Client: The target is ribosome-binding factor A from Polaromonas sp.: MRKKSSTPNRGFRVADQIQRDLTELIARELKDPRVGMVTIQAVEVTPDYAHAKVFFSVLVGDPKACEEALNQAAGFLRNGLFKRLMTHTVPTLHFHFDRTTERAADMNALIAKAVSSRAKDD

The starting binder is a nanobody: DVQLVESGGGLVQPGGSLRLSCAASGFTSSIQYMGWFRQAPGKEREFIGAILLSVDVTYYAVSEKGRFTISRDNSKNTLYLQMNSLRPEDTAVYYCAAQGYNRYRGRTSKFAYWGQGTLVTVSS

Predicted complex (target, then binder):
């Protein structure tokens, strides 16, 4: 019961909520064809809640193009978070491709071509 | 710990339609994406499309232009691929796949669970 007011618990709740809300916002709201099929792997929020590092991976798509697109959309995504969080403090978002999973994702070679073709239609 | 079983494949004439099903079982609560792939003889496996289960947003390969539709029945843990205006070039083994949880790394950047596939033959 008392853990509700603990600083570590508040930090984890904010990061966890950002992870859930970002997945939905990216999928539903971003139209940029460079944004592929994204998985938010981790969110690290600074102690003052001013900044969040958002680590992501890409099931389908070009990770470099996706990282660029997500960071260009960071302000838009942050505004979407304001509408969903119970706090008035929403950290700035900084997206980083999680390179630790890239070697295991042999599918990137087969899928990158499909996502590039999708981008041409838009 | 997740099993995928495709069904609905078979022989169909050009211009026809076919609906494939993929039943998911096991520990499905960790599945974020499910999707469809195909592999024609002598060719690389090809992405068709996928759905993000939490919000039902669908993604399609650009080469697939309006002939295939992905949907699901959440109450049955079933993913569908509706294929219309079929052509001989659509002849392939069709695979259902799901993004999985890697118990050693906690998350995955790939489709980790695969069905055995169902054969679709489009021929006169």

Where do they meet?

Consultant: The target site spans strand residues Met37 to Gln41 and Ser57 to Val60, helical residues including Thr23, Glu24, Ala27 and Arg28, and loop residues Gly36 and Asp98. Numbering is sequential along each chain, with no antibody scheme. All structures and binding outcomes here are computed, not measured.

Client: The first step is p.Ala50Lys in CDR2, where alanine rests against target Met37. Does it make the binder less effective?

Consultant: Yes, far less effective in the prediction. No reliable binding arrangement emerges. A long, charged lysine probably fits poorly where a methyl group meets hydrophobic methionine. The start remains our working design.

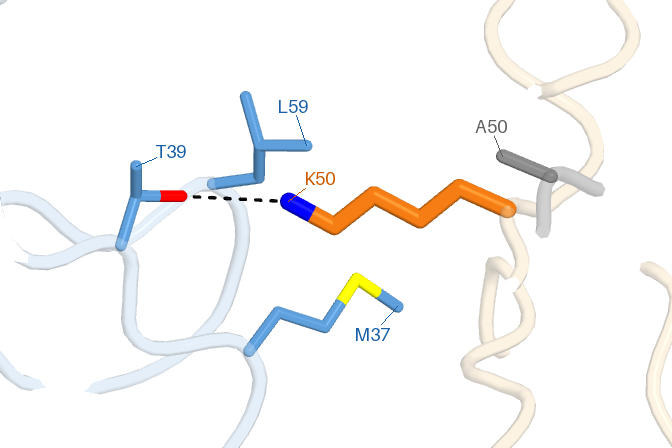
The site of p.Ala50Lys with target Met37, Thr39 and Leu59; close-ups show old side chains in gray, new ones in orange and target residues in blue. In every panel, a dashed line is a polar contact in that particular model; the text counts only contacts that most of the models share.

Client: In CDR3, Arg105 grazes target Thr100, Arg107 meets target Gln41 and forms a salt bridge with Asp98, and Lys110 touches target Ala105. Does combining p.Arg105Tyr, p.Arg107Asn and p.Lys110Trp raise, lower or preserve binding?

Consultant: It lowers predicted binding. The binder shifts, and Trp110 lies against target Met37, Thr39, Ser57 to Leu59 and Thr101, hydrogen bonding to Ser57. Binder Tyr105 and Asn107 make no lasting contact. Losing the salt bridge may outweigh the new packing.

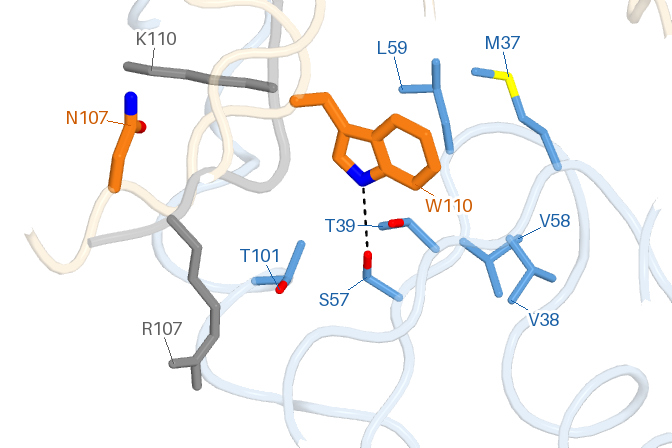
Mutations p.Lys110Trp and p.Arg107Asn, with target residues including Met37, Ser57 and Leu59.

Client: Val55 in CDR2 leans on target Glu24 and Arg28. Is binding lost with p.Val55Ser?

Consultant: Yes, predicted binding declines sharply, and the binder's placement becomes uncertain. Glutamate and arginine have nonpolar stems beneath their charged tips, which valine probably covers better than small, polar serine.

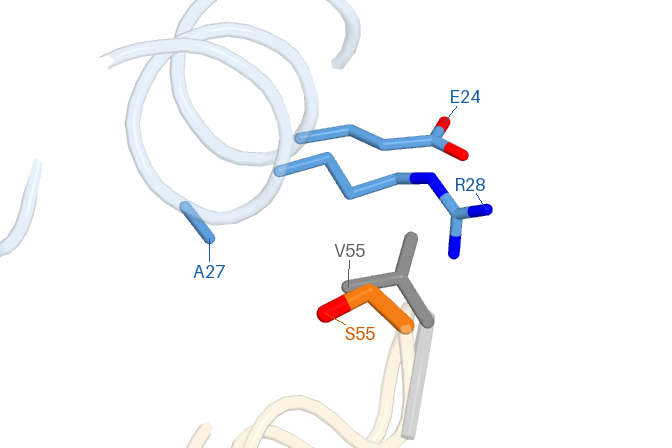
Mutation p.Val55Ser beside target Glu24, Ala27 and Arg28.

Client: Ser109 in CDR3 hydrogen bonds to target Thr101. Would you say p.Ser109Tyr pushes affinity up or down?

Consultant: Down, as modelled. The binder moves, with Tyr109 against target Ala104 and Ala105. New hydrogen bonds join the Val55 backbone to target Arg28 and binder Thr108 to target Gln41. These gains leave the decline unexplained.

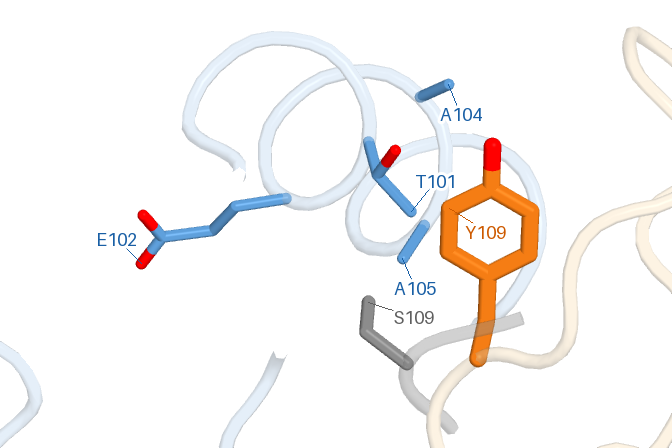
Mutation p.Ser109Tyr with target Thr101, Ala104 and Ala105, the old binder superimposed on the new pose.

Client: Binder Arg105 brushes target Thr100, Thr108 skims target Gln41 and Ser57, and Lys110 meets target Ala105. Do p.Arg105Ser, p.Thr108Gly and p.Lys110Arg together make binding less effective?

Consultant: Yes, the prediction is much worse, with no dependable complex. Glycine might loosen CDR3, but its effect cannot be separated from the others.

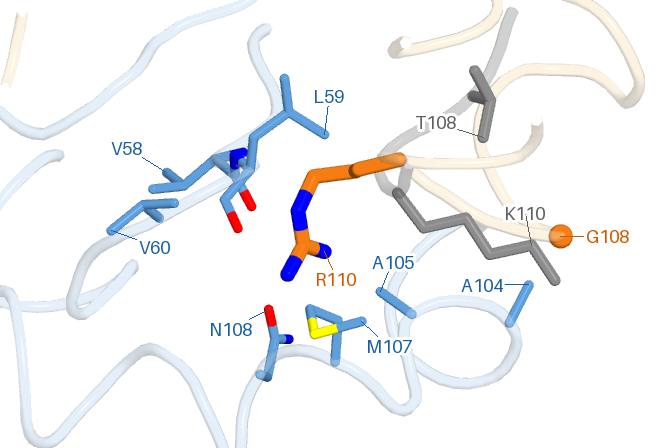
Mutations p.Lys110Arg and p.Thr108Gly overlaid on the earlier pose, with target residues including Leu59, Ala104 and Ala105.

Client: Tyr33 in CDR1 contacts target Met37, Val38 and Leu59 and hydrogen bonds to the Val38 backbone. Val57 in CDR2 touches target Ala27, and Arg105 grazes target Thr100. What do p.Tyr33Val, p.Val57Asp and p.Arg105Trp do to binding?

Consultant: They greatly lower predicted binding, leaving no trustworthy pose. Valine cannot supply tyrosine's ring or hydroxyl, and aspartate brings charge to a nonpolar contact. Either could hurt, as could the bulky tryptophan.

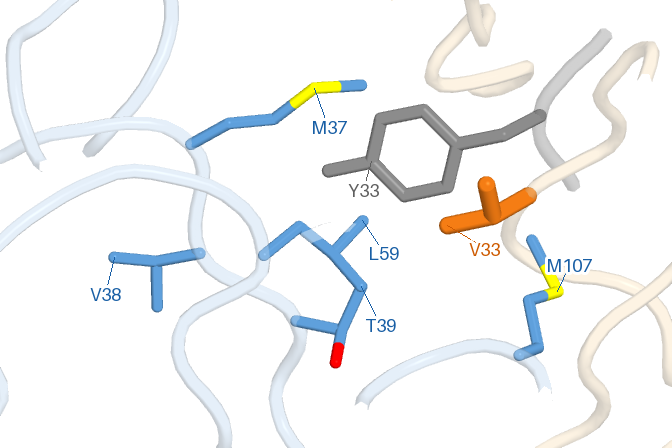
Mutation p.Tyr33Val with target residues including Met37, Val38 and Leu59.

Client: Is binding lost with p.Val57Thr, p.Arg105Ser and p.Lys110Arg, where the old residues reach target Ala27, Thr100 and Ala105, respectively?

Consultant: Yes, computed binding falls steeply, and no clear pose emerges. Threonine keeps valine's shape but adds polarity, perhaps unwelcome beside target Ala27. However, the other two mutations also appear together in an earlier poor variant and could be responsible.

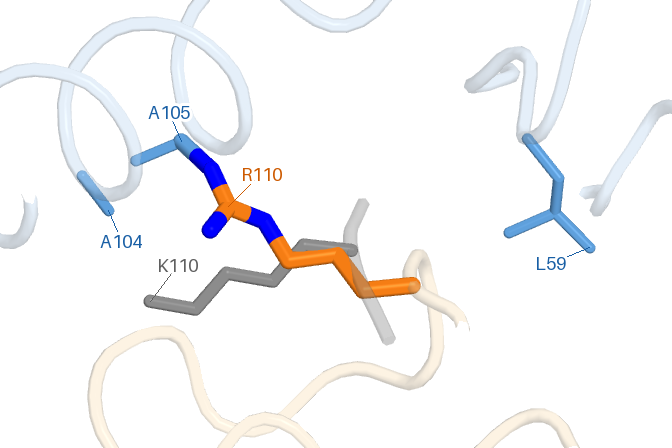
Mutation p.Lys110Arg with target Leu59, Ala104 and Ala105.

Client: Tyr59 in CDR2 lies against target Met37. I'd welcome your view on which way p.Tyr59Gln moves affinity.

Consultant: Far down, by prediction, with no settled placement. Flexible, polar glutamine probably cannot replace the broad aromatic face that suits methionine.

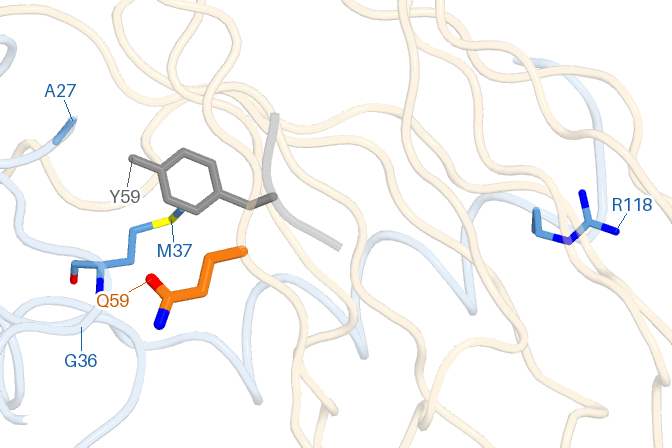
Mutation p.Tyr59Gln with target Ala27, Gly36, Met37 and Arg118.

Client: Does p.Val57Leu alone, at the contact with target Ala27, render the binder less effective?

Consultant: Yes, it is predicted to bind far less well, and its position is unresolved. Leucine is still hydrophobic, so size or branching seems to matter. A need for a compact, nonpolar residue would also fit the aspartate and threonine variants.

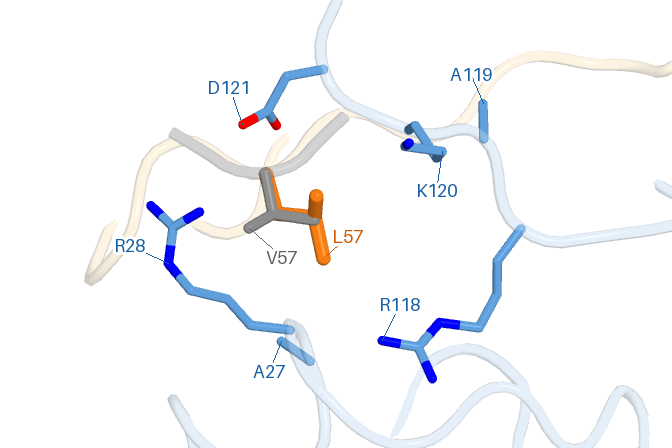
Mutation p.Val57Leu with target residues including Ala27 and Arg28.

Client: Leu53 in CDR2 and Asn102 in CDR3 have no persistent target contact, while Thr108 skims target Gln41 and Ser57. Do p.Leu53Val, p.Asn102Ser and p.Thr108Ser raise, lower or preserve binding?

Consultant: They lower it in the prediction. None of the new residues holds a contact, although binder Arg107 now reaches target Thr39. The contacts offer no clear explanation.

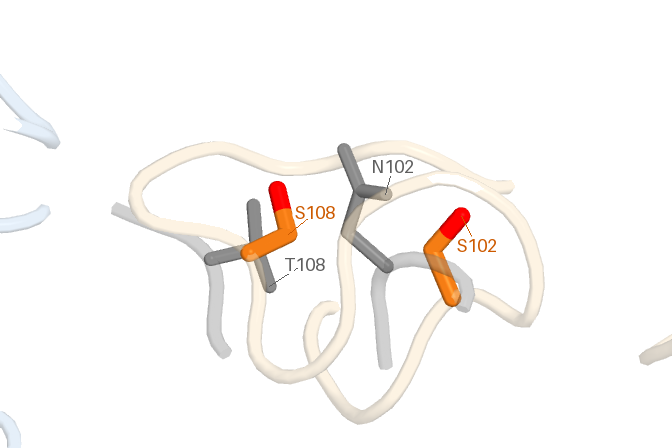
Mutations p.Thr108Ser and p.Asn102Ser, with no target residue near enough to draw.

Client: Gln32 in CDR1 hydrogen bonds to target Thr39, and binder Tyr33 and Tyr59 both meet target Met37. Is binding lost with p.Gln32Asn, p.Tyr33Ser and p.Tyr59Asp?

Consultant: Yes, modelled binding drops greatly. In a shifted pose, Asn32 touches target Thr39 without the hydrogen bond, Ser33 makes only glancing contacts, and Asp59 still meets target Met37. Binder Ala50 loses target Met37, and Gln99 and Phe111 lose target Leu59, while the framework picks up target Leu110 and Lys113. Removing both rings plausibly undermines the hydrophobic center.

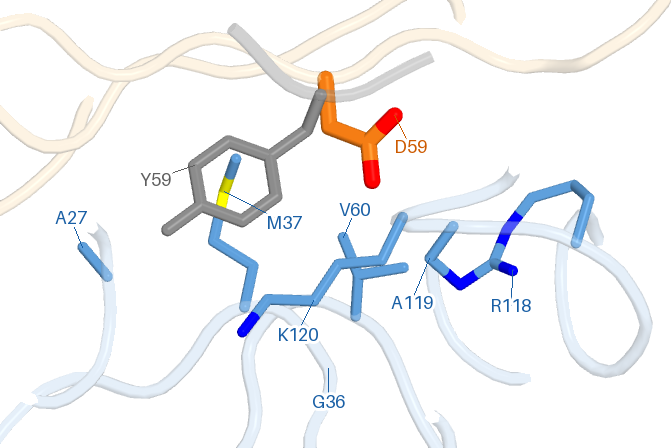
Mutation p.Tyr59Asp with target residues including Gly36, Met37 and Val60.

Client: Back at the valine touching target Glu24 and Arg28, does p.Val55Gly push affinity up or down?

Consultant: Predicted affinity goes far down, with no convincing complex. As with serine, the likely cause is losing valine's nonpolar bulk against the helix.

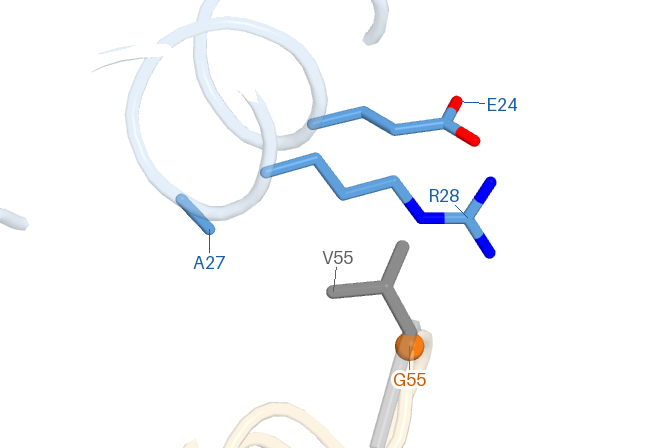
Mutation p.Val55Gly overlaid on the earlier pose, with target Glu24, Ala27 and Arg28.

Client: Binder Gln32 and Tyr33 hydrogen bond to target Thr39 and Val38, and Val55 meets target Glu24 and Arg28. Do p.Gln32His, p.Tyr33Trp and p.Val55Asp make the binder less effective?

Consultant: Yes, much less, as computed, and it cannot be placed reliably. Tryptophan may crowd the tyrosine's site, and aspartate may repel target Glu24, though neither effect is isolated. The working design is still the starting sequence.

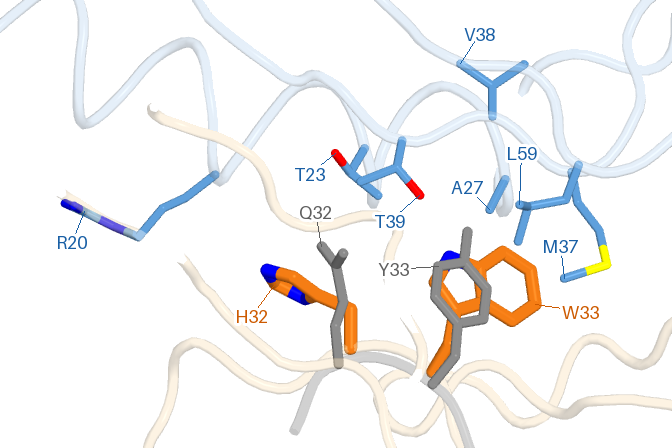
Mutations p.Tyr33Trp and p.Gln32His with target residues including Met37, Val38 and Thr39.

Client: Binder Arg107 meets target Gln41 and pairs with Asp98, Ser109 hydrogen bonds to target Thr101, and Lys110 touches target Ala105. Do p.Arg107Tyr, p.Ser109Tyr and p.Lys110Glu raise, lower or preserve binding?

Consultant: They raise predicted binding, and all three enter the working design. The binder repositions, with Tyr107 against target Thr39 and making a backbone hydrogen bond to Gln41. Tyr109 lies against target Gln41, Ser57 and Asp98, hydrogen bonding to that aspartate. Glu110 only brushes target Leu59.

The rings may compensate for the lost salt bridge by covering the strands while keeping polar partners satisfied. Since p.Ser109Tyr alone does worse and sits elsewhere, its value seems to depend on its neighbors. No single mutation can take the credit.

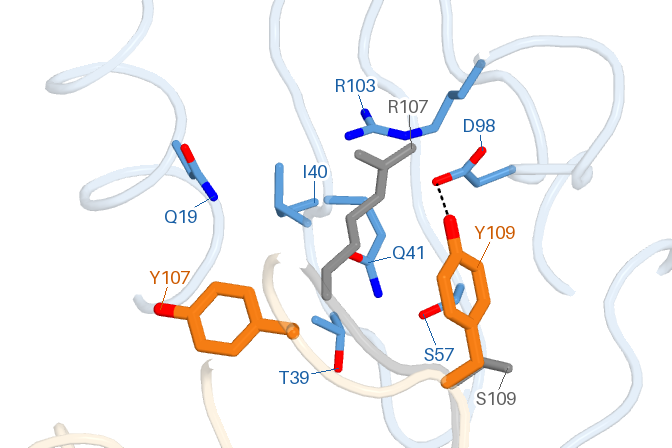
Mutations p.Ser109Tyr and p.Arg107Tyr with target Thr39, Gln41, Ser57 and Asp98, the old binder superimposed on the new pose.

Client: Ser54 in CDR2 lightly touches target Thr23. Is binding lost with p.Ser54Gly?

Consultant: No, predicted binding improves over the working design, so the mutation stays. Gly54 has no stable target contact to explain this. Its backbone freedom may help the loop settle against the helix.

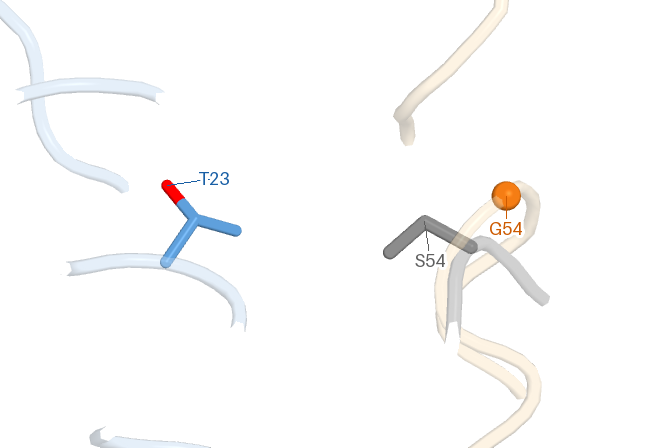
Mutation p.Ser54Gly with target Thr23.

Client: Which design comes out best overall?

Consultant: The one carrying p.Ser54Gly, p.Arg107Tyr, p.Ser109Tyr and p.Lys110Glu. It is predicted to bind far better than the start, with a confidently modelled interface: DVQLVESGGGLVQPGGSLRLSCAASGFTSSIQYMGWFRQAPGKEREFIGAILLGVDVTYYAVSEKGRFTISRDNSKNTLYLQMNSLRPEDTAVYYCAAQGYNRYRGYTYEFAYWGQGTLVTVSS

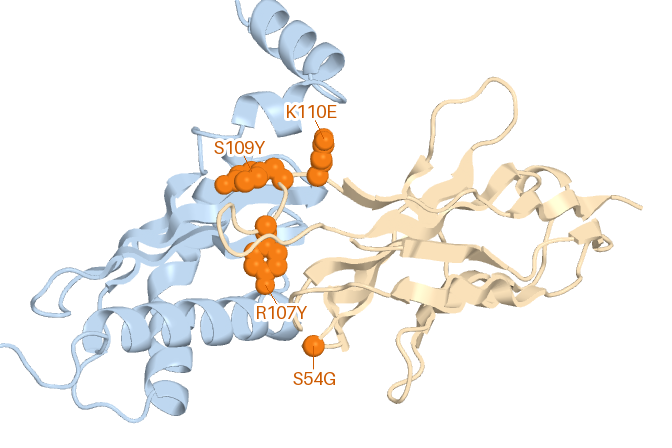
The final complex, with the target in pale blue, the binder in pale orange and side chains that differ from the start as orange spheres.

Client: What does this target want from a binder?

Consultant: The predictions favor hydrophobic and aromatic cover over target Met37 and Leu59. Binder Tyr33 and Phe111 reach both, while Phe47, Tyr59 and a small Ala50 surround the methionine. Hydrogen bonds run from binder Tyr33 to the target Val38 backbone and from Gln99 to target Thr39.

Against target Glu24, Ala27 and Arg28, they favor compact valines at binder positions 55 and 57, with glycine at 54. In CDR3, they favor Tyr107, Tyr109 and Glu110 as a set, the tyrosines engaging target Thr39, Gln41, Ser57 and Asp98.

They disfavor lysine at binder position 50, serine or glycine at 55, leucine at 57 and glutamine at 59. Replacing Tyr33 also looks risky, although that evidence comes only from combined mutations.